# Fitting a minibinder to the strands and tail of Cas2

The surface this minibinder covers runs across a set of beta strands, over the helices beside them and out along a C-terminal tail, mixing hydrophobic patches with charged side chains. It belongs to the CRISPR-associated endoribonuclease Cas2 from Mycoplasmatota.

Target sequence: MIEVNSRYMRIVIFYDIYETEEVDKLAKKFRDNLISLGYFMIQYSVYCKCIGSHTMYDYEIKKIRKILPVKANVRILLLSEKQYQNMLIISGEKNLNEIYNDLEDYIEI

Starting binder, 81 residues: GLEEFEKKLKKIAKRYDKLMKAAGEENGHVEFEVKLENGEKRILNVQMIPGEVFVYLYDADDPEEIPLAYVYKDGKLKRLN

Predicted starting complex, target first:
Amino acid sequence: MIEVNSRYMRIVIFYDIYETEEVDKLAKKFRDNLISLGYFMIQYSVYCKCIGSHTMYDYEIKKIRKILPVKANVRILLLSEKQYQNMLIISGEKNLNEIYNDLEDYIEI
Amino acid sequence: GLEEFEKKLKKIAKRYDKLMKAAGEENGHVEFEVKLENGEKRILNVQMIPGEVFVYLYDADDPEEIPLAYVYKDGKLKRLN
Repeated sequence: MIEVNSRYMRIVIFYDIYETEEVDKLAKKFRDNLISLGYFMIQYSVYCKCIGSHTMYDYEIKKIRKILPVKANVRILLLSEKQYQNMLIISGEKNLNEIYNDLEDYIEI
Repeated sequence: GLEEFEKKLKKIAKRYDKLMKAAGEENGHVEFEVKLENGEKRILNVQMIPGEVFVYLYDADDPEEIPLAYVYKDGKLKRLN
């Protein structure tokens, strides 16, 4: 888990691709493009990414606009990293991030 | 060099793949701040789904840098971008 830094922000992307014959293909393409931009899935059709400050938000939006799927509703929310870390999982499985981050205090690459 | 760097990423991906399997979980993700050998900081994200482990490395402070993205599958690490 990323330690809370007062300047870190979290971008959360929610999307719903309109039902068409190509819906599975469009969803896979958008997912692959989001992954290539550094976003990861927290649940089905919900992706997020940590950024260093709010000033990077506009750059991220520009990159996302270039990969938008045809015929979709896409919503983007900007949170502080603290707000994101306080997300409550009311039902379902716990994110392993909190369990395993304590194992990696510092990694040199 | 690049080969040594990728060996470190493969080791990380293998470690988390093993931890997920030991925990009996099918999905998960972890995120870290990491320090490169040159002193620069990056965000390392490891996302586990059935059969695959994705590793993303990017600079949270550089909107122009393209993230490094890899997949670990069947004991091999492959560059995605």

All structures here are computed, and each outcome reflects a prediction about the interface, with nothing measured in the lab. Every variant makes one or more swaps in the running best, which is the starting binder until something outranks it.

## The binder's sheet and neighbouring loops

Q: What does E31N do in the binder's first strand?

A: The variant is predicted to bind worse. Binder Glu31 forms a salt bridge with target Arg10 and rests against target Ile2 and Phe40. Asparagine is shorter and neutral, so it may fail to reach the arginine, though the new complex is too uncertain to show this.

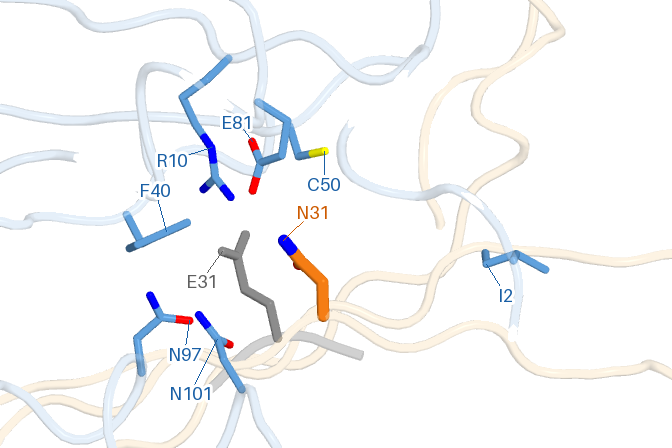
E31N near target Ile2, Arg10 and Phe40, with the old side chain in gray, the new one in orange and target residues in blue. Each close-up shows one of several predicted models, with close polar atoms joined by dashes; the text counts only contacts that most of the models share.

Q: How does the loop swap P67L fare?

A: It is predicted to bind worse. Binder Pro67 sits against target Leu37 and Gly38, and with leucine there the binder has no reliable placement. Both residues are nonpolar, which suggests that proline's compact, rigid ring is what matters.

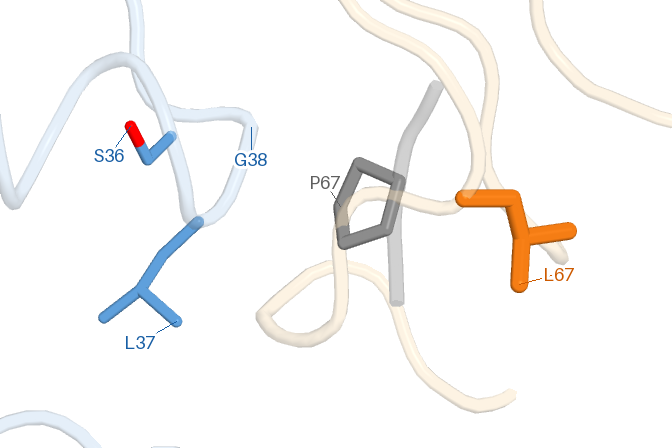
P67L laid onto the earlier pose, beside target Ser36, Leu37 and Gly38.

Q: What about M20F+N27V+P67Q, spanning the helix and two loops?

A: Predicted binding is worse, and the new contacts cannot be trusted. In the running best, binder Met20 leans on target Leu96, which binder Asn27 only grazes. Losing the binder's Pro67 again is a plausible cause, but the swaps cannot be separated.

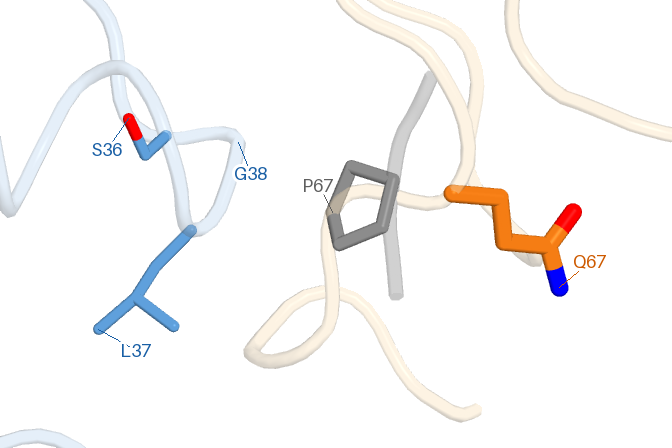
P67Q overlaid on the earlier pose, with target Ser36, Leu37 and Gly38.

Q: What follows from Y58E in the third strand?

A: This variant is predicted to bind worse. Binder Tyr58 lies along target Lys49 and hydrogen bonds to the backbone of target Cys50. Glutamate might seem a natural partner for lysine, yet no dependable arrangement emerges. Packing and a hydrogen bond donor may count for more here than opposite charge.

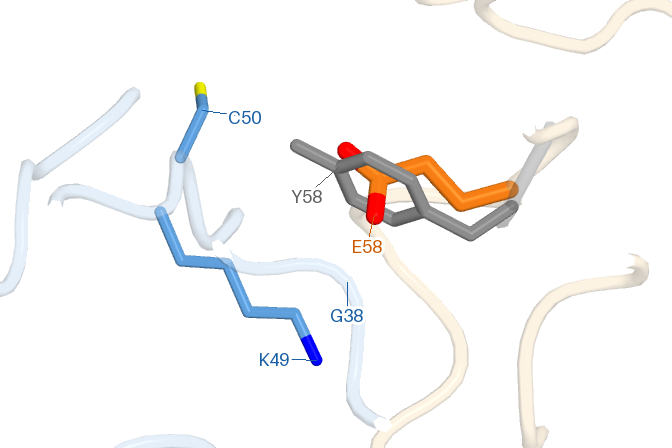
Y58E beside target Gly38, Lys49 and Cys50.

Q: How does H29F+V30L+D61N compare?

A: It is predicted to bind worse, with its position on Cas2 unresolved. Beforehand, binder His29 and Val30 in the first strand touch target Phe40 and Asn97 respectively, while binder Asp61 pairs with target Arg7 from a loop. Neutralizing that salt bridge could contribute, as could the bulkier strand residues.

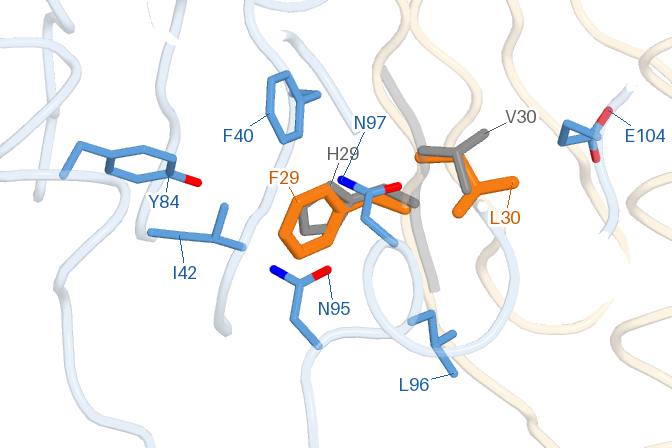
H29F and V30L among target residues including Phe40, Asn95 and Asn97.

Q: And H29F+V30S+E31Q, all in the first strand?

A: Predicted binding is about the same, so the swaps are not kept. Binder Phe29 holds on to target Phe40 and adds target Ile42, while binder Ser30 hydrogen bonds to target Asn101. Binder Gln31 replaces the salt bridge to target Arg10 with a hydrogen bond. Glutamine's reach, equal to glutamate's, may be enough, although its neighbours could be compensating.

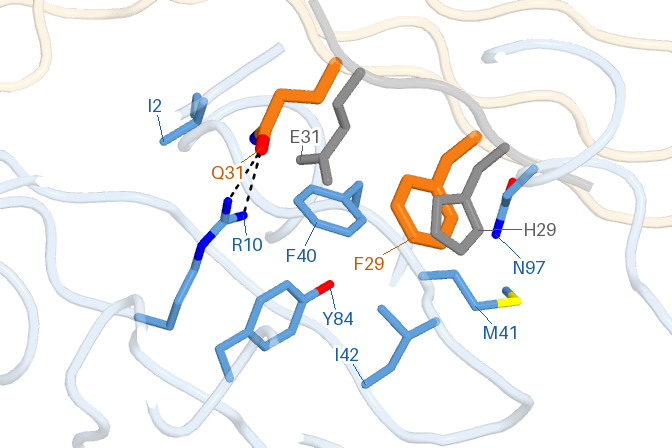
H29F and E31Q with target Ile2, Arg10, Phe40 and Ile42.

Q: What is the effect of A60Y, in the loop after the third strand?

A: The design is predicted to bind worse. Binder Ala60 nestles against target Ile51 and makes a backbone-to-backbone hydrogen bond with target Gly52. A tyrosine ring probably crowds so close an approach, though the variant's geometry is uncertain.

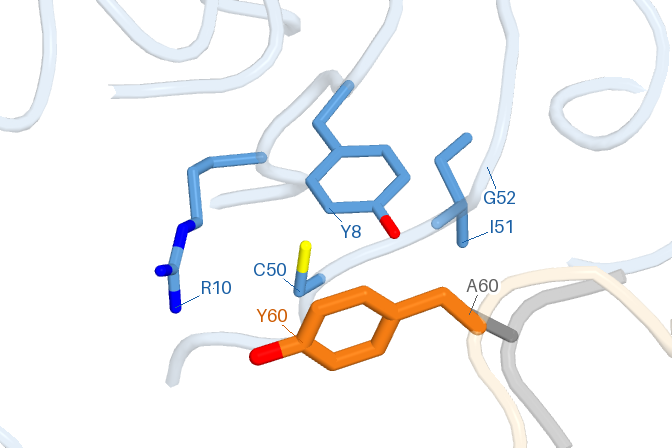
A60Y near target Tyr8, Ile51 and Gly52.

Q: Back in the first strand, what does E31F do?

A: It is predicted to bind worse, and no convincing complex results. Phenylalanine might suit target Ile2 and Phe40, but it offers target Arg10 neither a salt bridge nor a side-chain hydrogen bond. The site seems to prefer a long polar residue.

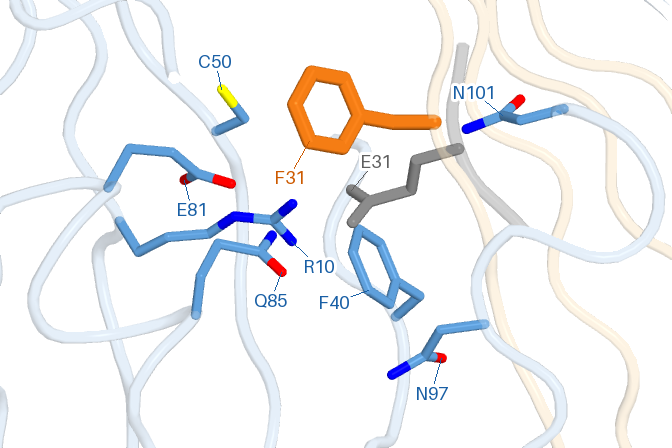
E31F with target Arg10, Phe40 and Asn97.

Q: One position along, how does F32L fare?

A: Predicted binding is essentially unchanged, and the running best stays. Binder Phe32 lies against target Glu104 and Ile107, whereas the smaller leucine only brushes target Asn101. New contacts elsewhere, with target Ile35, Ser36 and Cys50, may offset the loss.

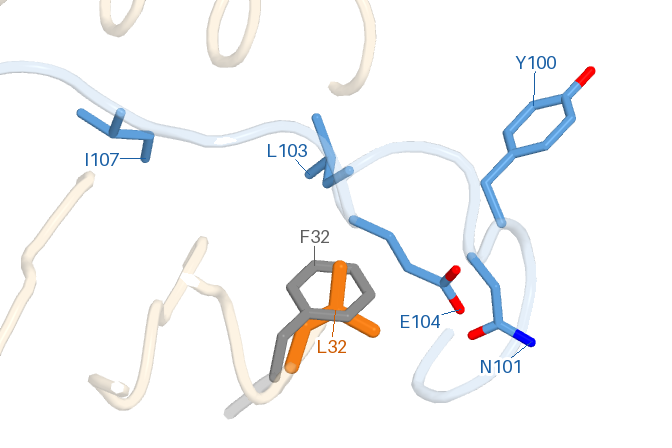
F32L near target Asn101, Glu104 and Ile107.

Q: What happens with E31G+F32R+E64D?

A: The combination is predicted to bind worse and has no settled fit. Glycine removes the binder side chain that meets target Arg10, and arginine puts a charge where a ring meets target Ile107. Either could hurt. Binder Glu64, in a loop, has no consistent target contact to lose.

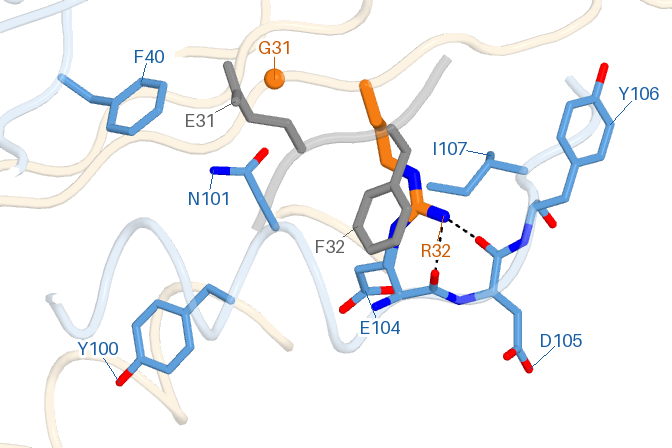
F32R and E31G with target Phe40, Glu104 and Ile107.

Q: What does Y58R do in the third strand?

A: It is predicted to bind about as well and is not carried forward. Despite their like charges, binder Arg58 lies against target Lys49, and it keeps the hydrogen bond to the backbone of target Cys50. Tyrosine and arginine can both donate that bond, which may explain why they do better than glutamate.

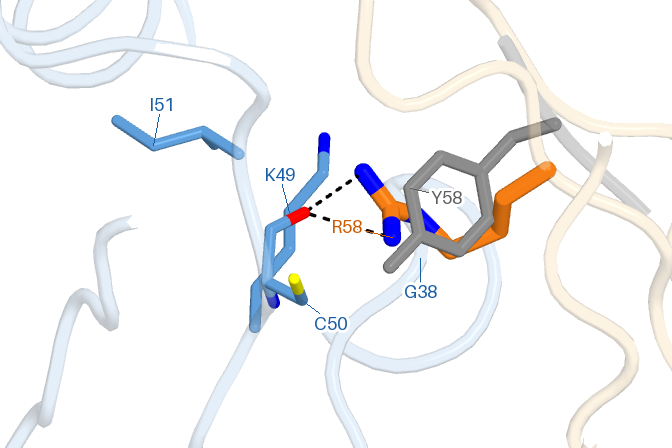
Y58R beside target Gly38, Lys49 and Cys50.

Q: How do the loop swaps E25N+D61Q+P67T work out?

A: Together they are predicted to bind worse, leaving the docking unclear. Replacing binder Glu25 removes a like charge near target Glu93. Any benefit is presumably outweighed by giving up binder Asp61's salt bridge to target Arg7, binder Pro67, or both.

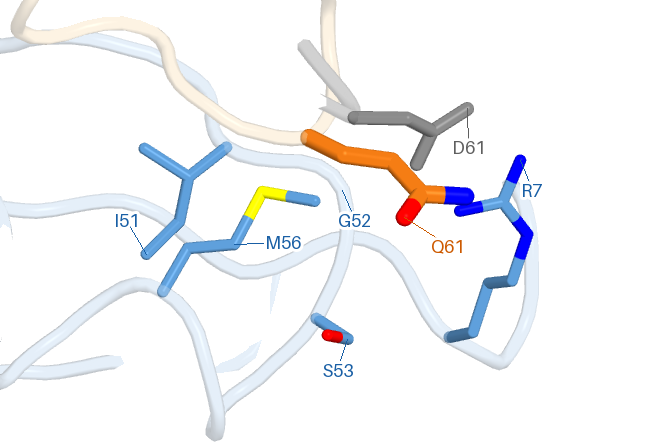
D61Q laid onto the earlier pose, near target Arg7, Gly52 and Met56.

Q: What about P63D, in the loop after the third strand?

A: Predicted binding is worse. Binder Pro63 tucks against Met56 and Tyr59 on a target helix, with a backbone hydrogen bond to target Lys63. The variant cannot be placed with confidence, but a charged side chain is likely a poor match for that greasy patch.

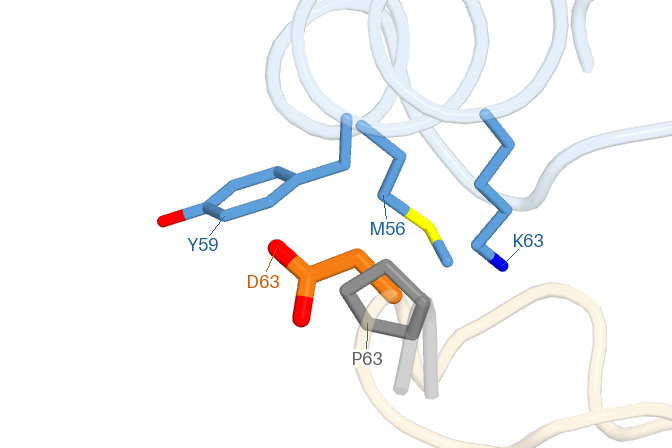
P63D with target Met56, Tyr59 and Lys63.

## The second strand, the helix and the surrounding rim

Q: What does I43L do in the second strand?

A: It is predicted to bind better and becomes the running best. Binder Ile43 touches target Ile2, while leucine, branching one carbon farther out, meets target Cys50. At the target's tail, binder Phe5 and Leu36 gain Ile107 and binder Phe32 gains Leu103, although binder Arg15 loses its salt bridge to Glu104. The advantage may come from repacking well beyond the swap.

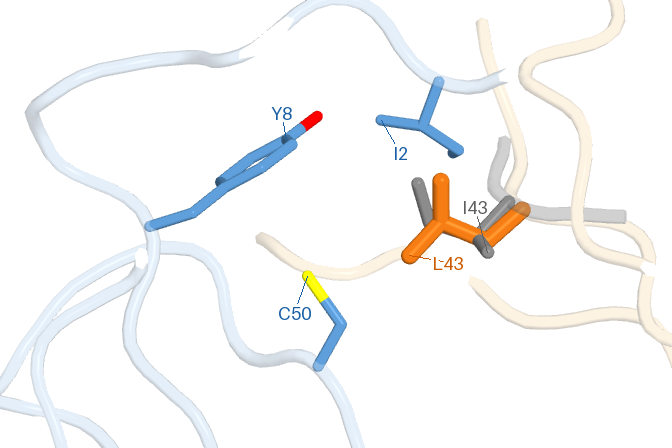
I43L among target Ile2, Tyr8 and Cys50.

Q: How does the helix swap Y16N compare?

A: Predicted binding stays about level, so tyrosine remains. In the running best, binder Tyr16 rests on target Leu103, and the small, polar asparagine finds no lasting partner. A new contact between binder Ile12 and target Ile107 may make up the difference.

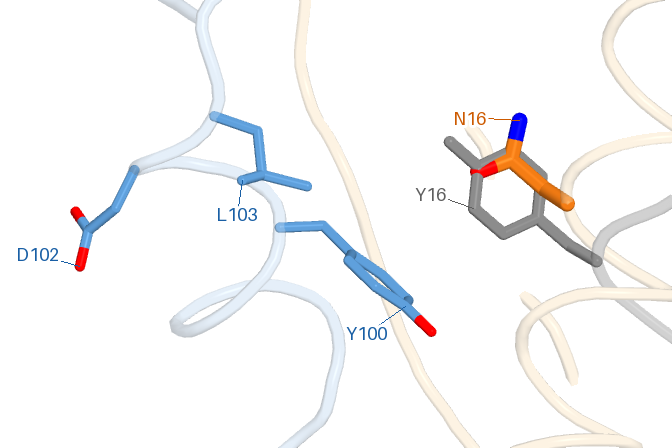
Y16N near target Tyr100, Asp102 and Leu103.

Q: What comes of P50D, in the loop after the second strand?

A: The variant is predicted to bind far better and takes over as the running best. Binder Pro50 has no regular target partner, but aspartate sits against target Tyr44 and hydrogen bonds to it, a natural pairing of carboxylate and hydroxyl. The binder also shifts, bringing its Lys8, Ile12 and Arg15 against target Ile109, Ile107 and Leu103 respectively. Both the new bond and the repositioning probably contribute.

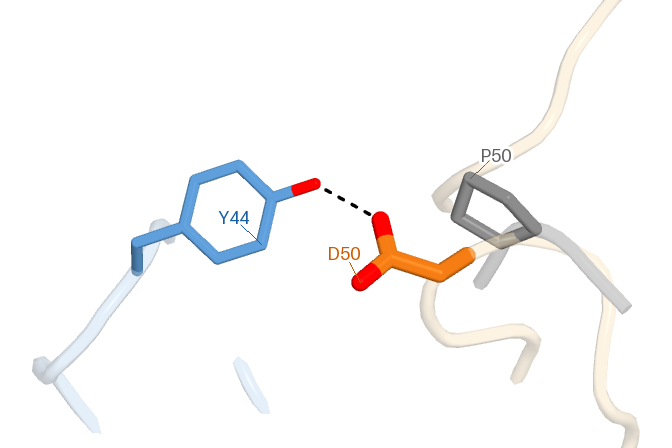
P50D beside target Tyr44.

Q: What about F5L+K8Q+Y56T, in the helix and third strand?

A: This set is predicted to bind better, and all three swaps join the running best. Binder Leu5 settles onto target Ile109, which phenylalanine only skims. Binder Gln8 keeps lysine's hydrogen bond to the backbone of target Glu108 but not its contact with target Ile109.

Binder Thr56 hardly reaches target Ile35 and Gly38, and gives up tyrosine's hydrogen bonds to the target backbone from Gly38 to Phe40. Meanwhile binder Asn45 and Tyr58 pick up target Gly38, and binder Asn81 bonds to the backbone of target Ser36. A smaller side chain may let these neighbours close in, but no single swap can take the credit.

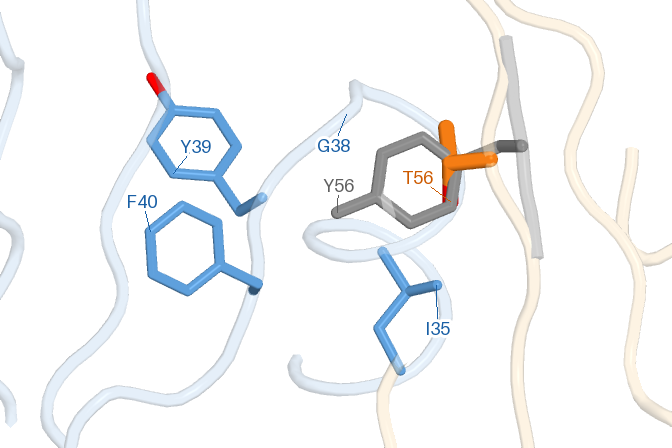
Y56T with target Ile35, Gly38, Tyr39 and Phe40.

Q: How does N27E+V30S+P63E fare, across the first strand and two loops?

A: It is predicted to bind worse and is set aside. Binder Glu27 still touches target Met41 but lacks asparagine's hydrogen bonds to target Tyr44 and Lys94. Binder Ser30 loses valine's packing against target Tyr100, and salt bridges to target Lys94 and Asp102 disappear elsewhere. Binder Glu63 keeps proline's contacts, so the losses point toward the other swaps without proving them responsible.

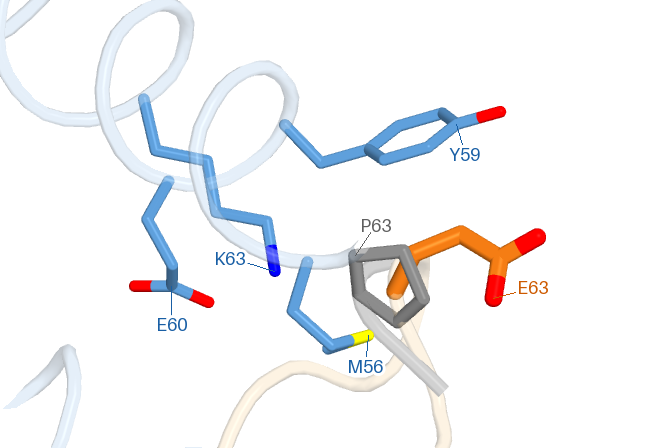
P63E near target Met56, Tyr59, Glu60 and Lys63.

## The whole interface

The top-ranked design carries F5L+K8Q+I43L+P50D+Y56T and is predicted to bind far better than the start, with a confidently modelled interface.

Final sequence: GLEELEKQLKKIAKRYDKLMKAAGEENGHVEFEVKLENGEKRLLNVQMIDGEVFVTLYDADDPEEIPLAYVYKDGKLKRLN

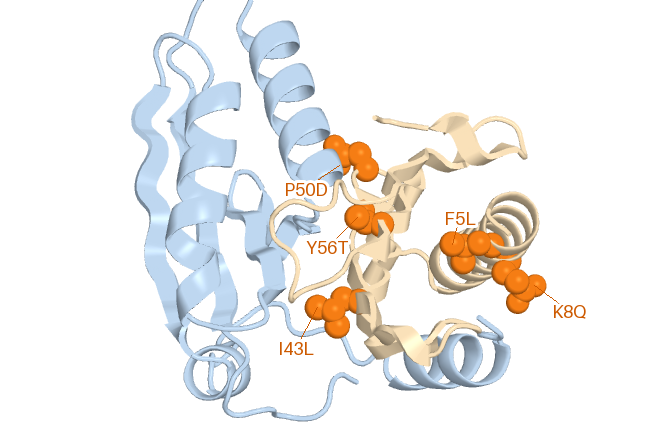
The final complex, with the target in pale blue, the binder in pale orange and side chains that differ from the start as orange spheres.

So what does Cas2 want from a binder? Around the target's strands, the predictions favor well-placed polar groups. Aspartate at binder position 50, facing target Tyr44, gives the largest predicted gain. Binder position 31 suits a long polar side chain that reaches target Arg10, and position 58 suits one that lies along target Lys49 while donating a hydrogen bond to the backbone. Binder Asn27 and Asp61 also look worth keeping, though they are only changed alongside other residues.

The favored nonpolar contacts include binder Leu43 against target Cys50 and a helix face that follows the target's tail from Leu96 to Ile109. Large rings appear optional at binder positions 5, 16, 32 and 56. In the loop after the binder's third strand, the predictions favor a small Ala60 and prolines at 63 and 67. They argue against bulk at 60, replacing the proline at 67, an acid at 58 or 63, and a short or nonpolar residue at 31.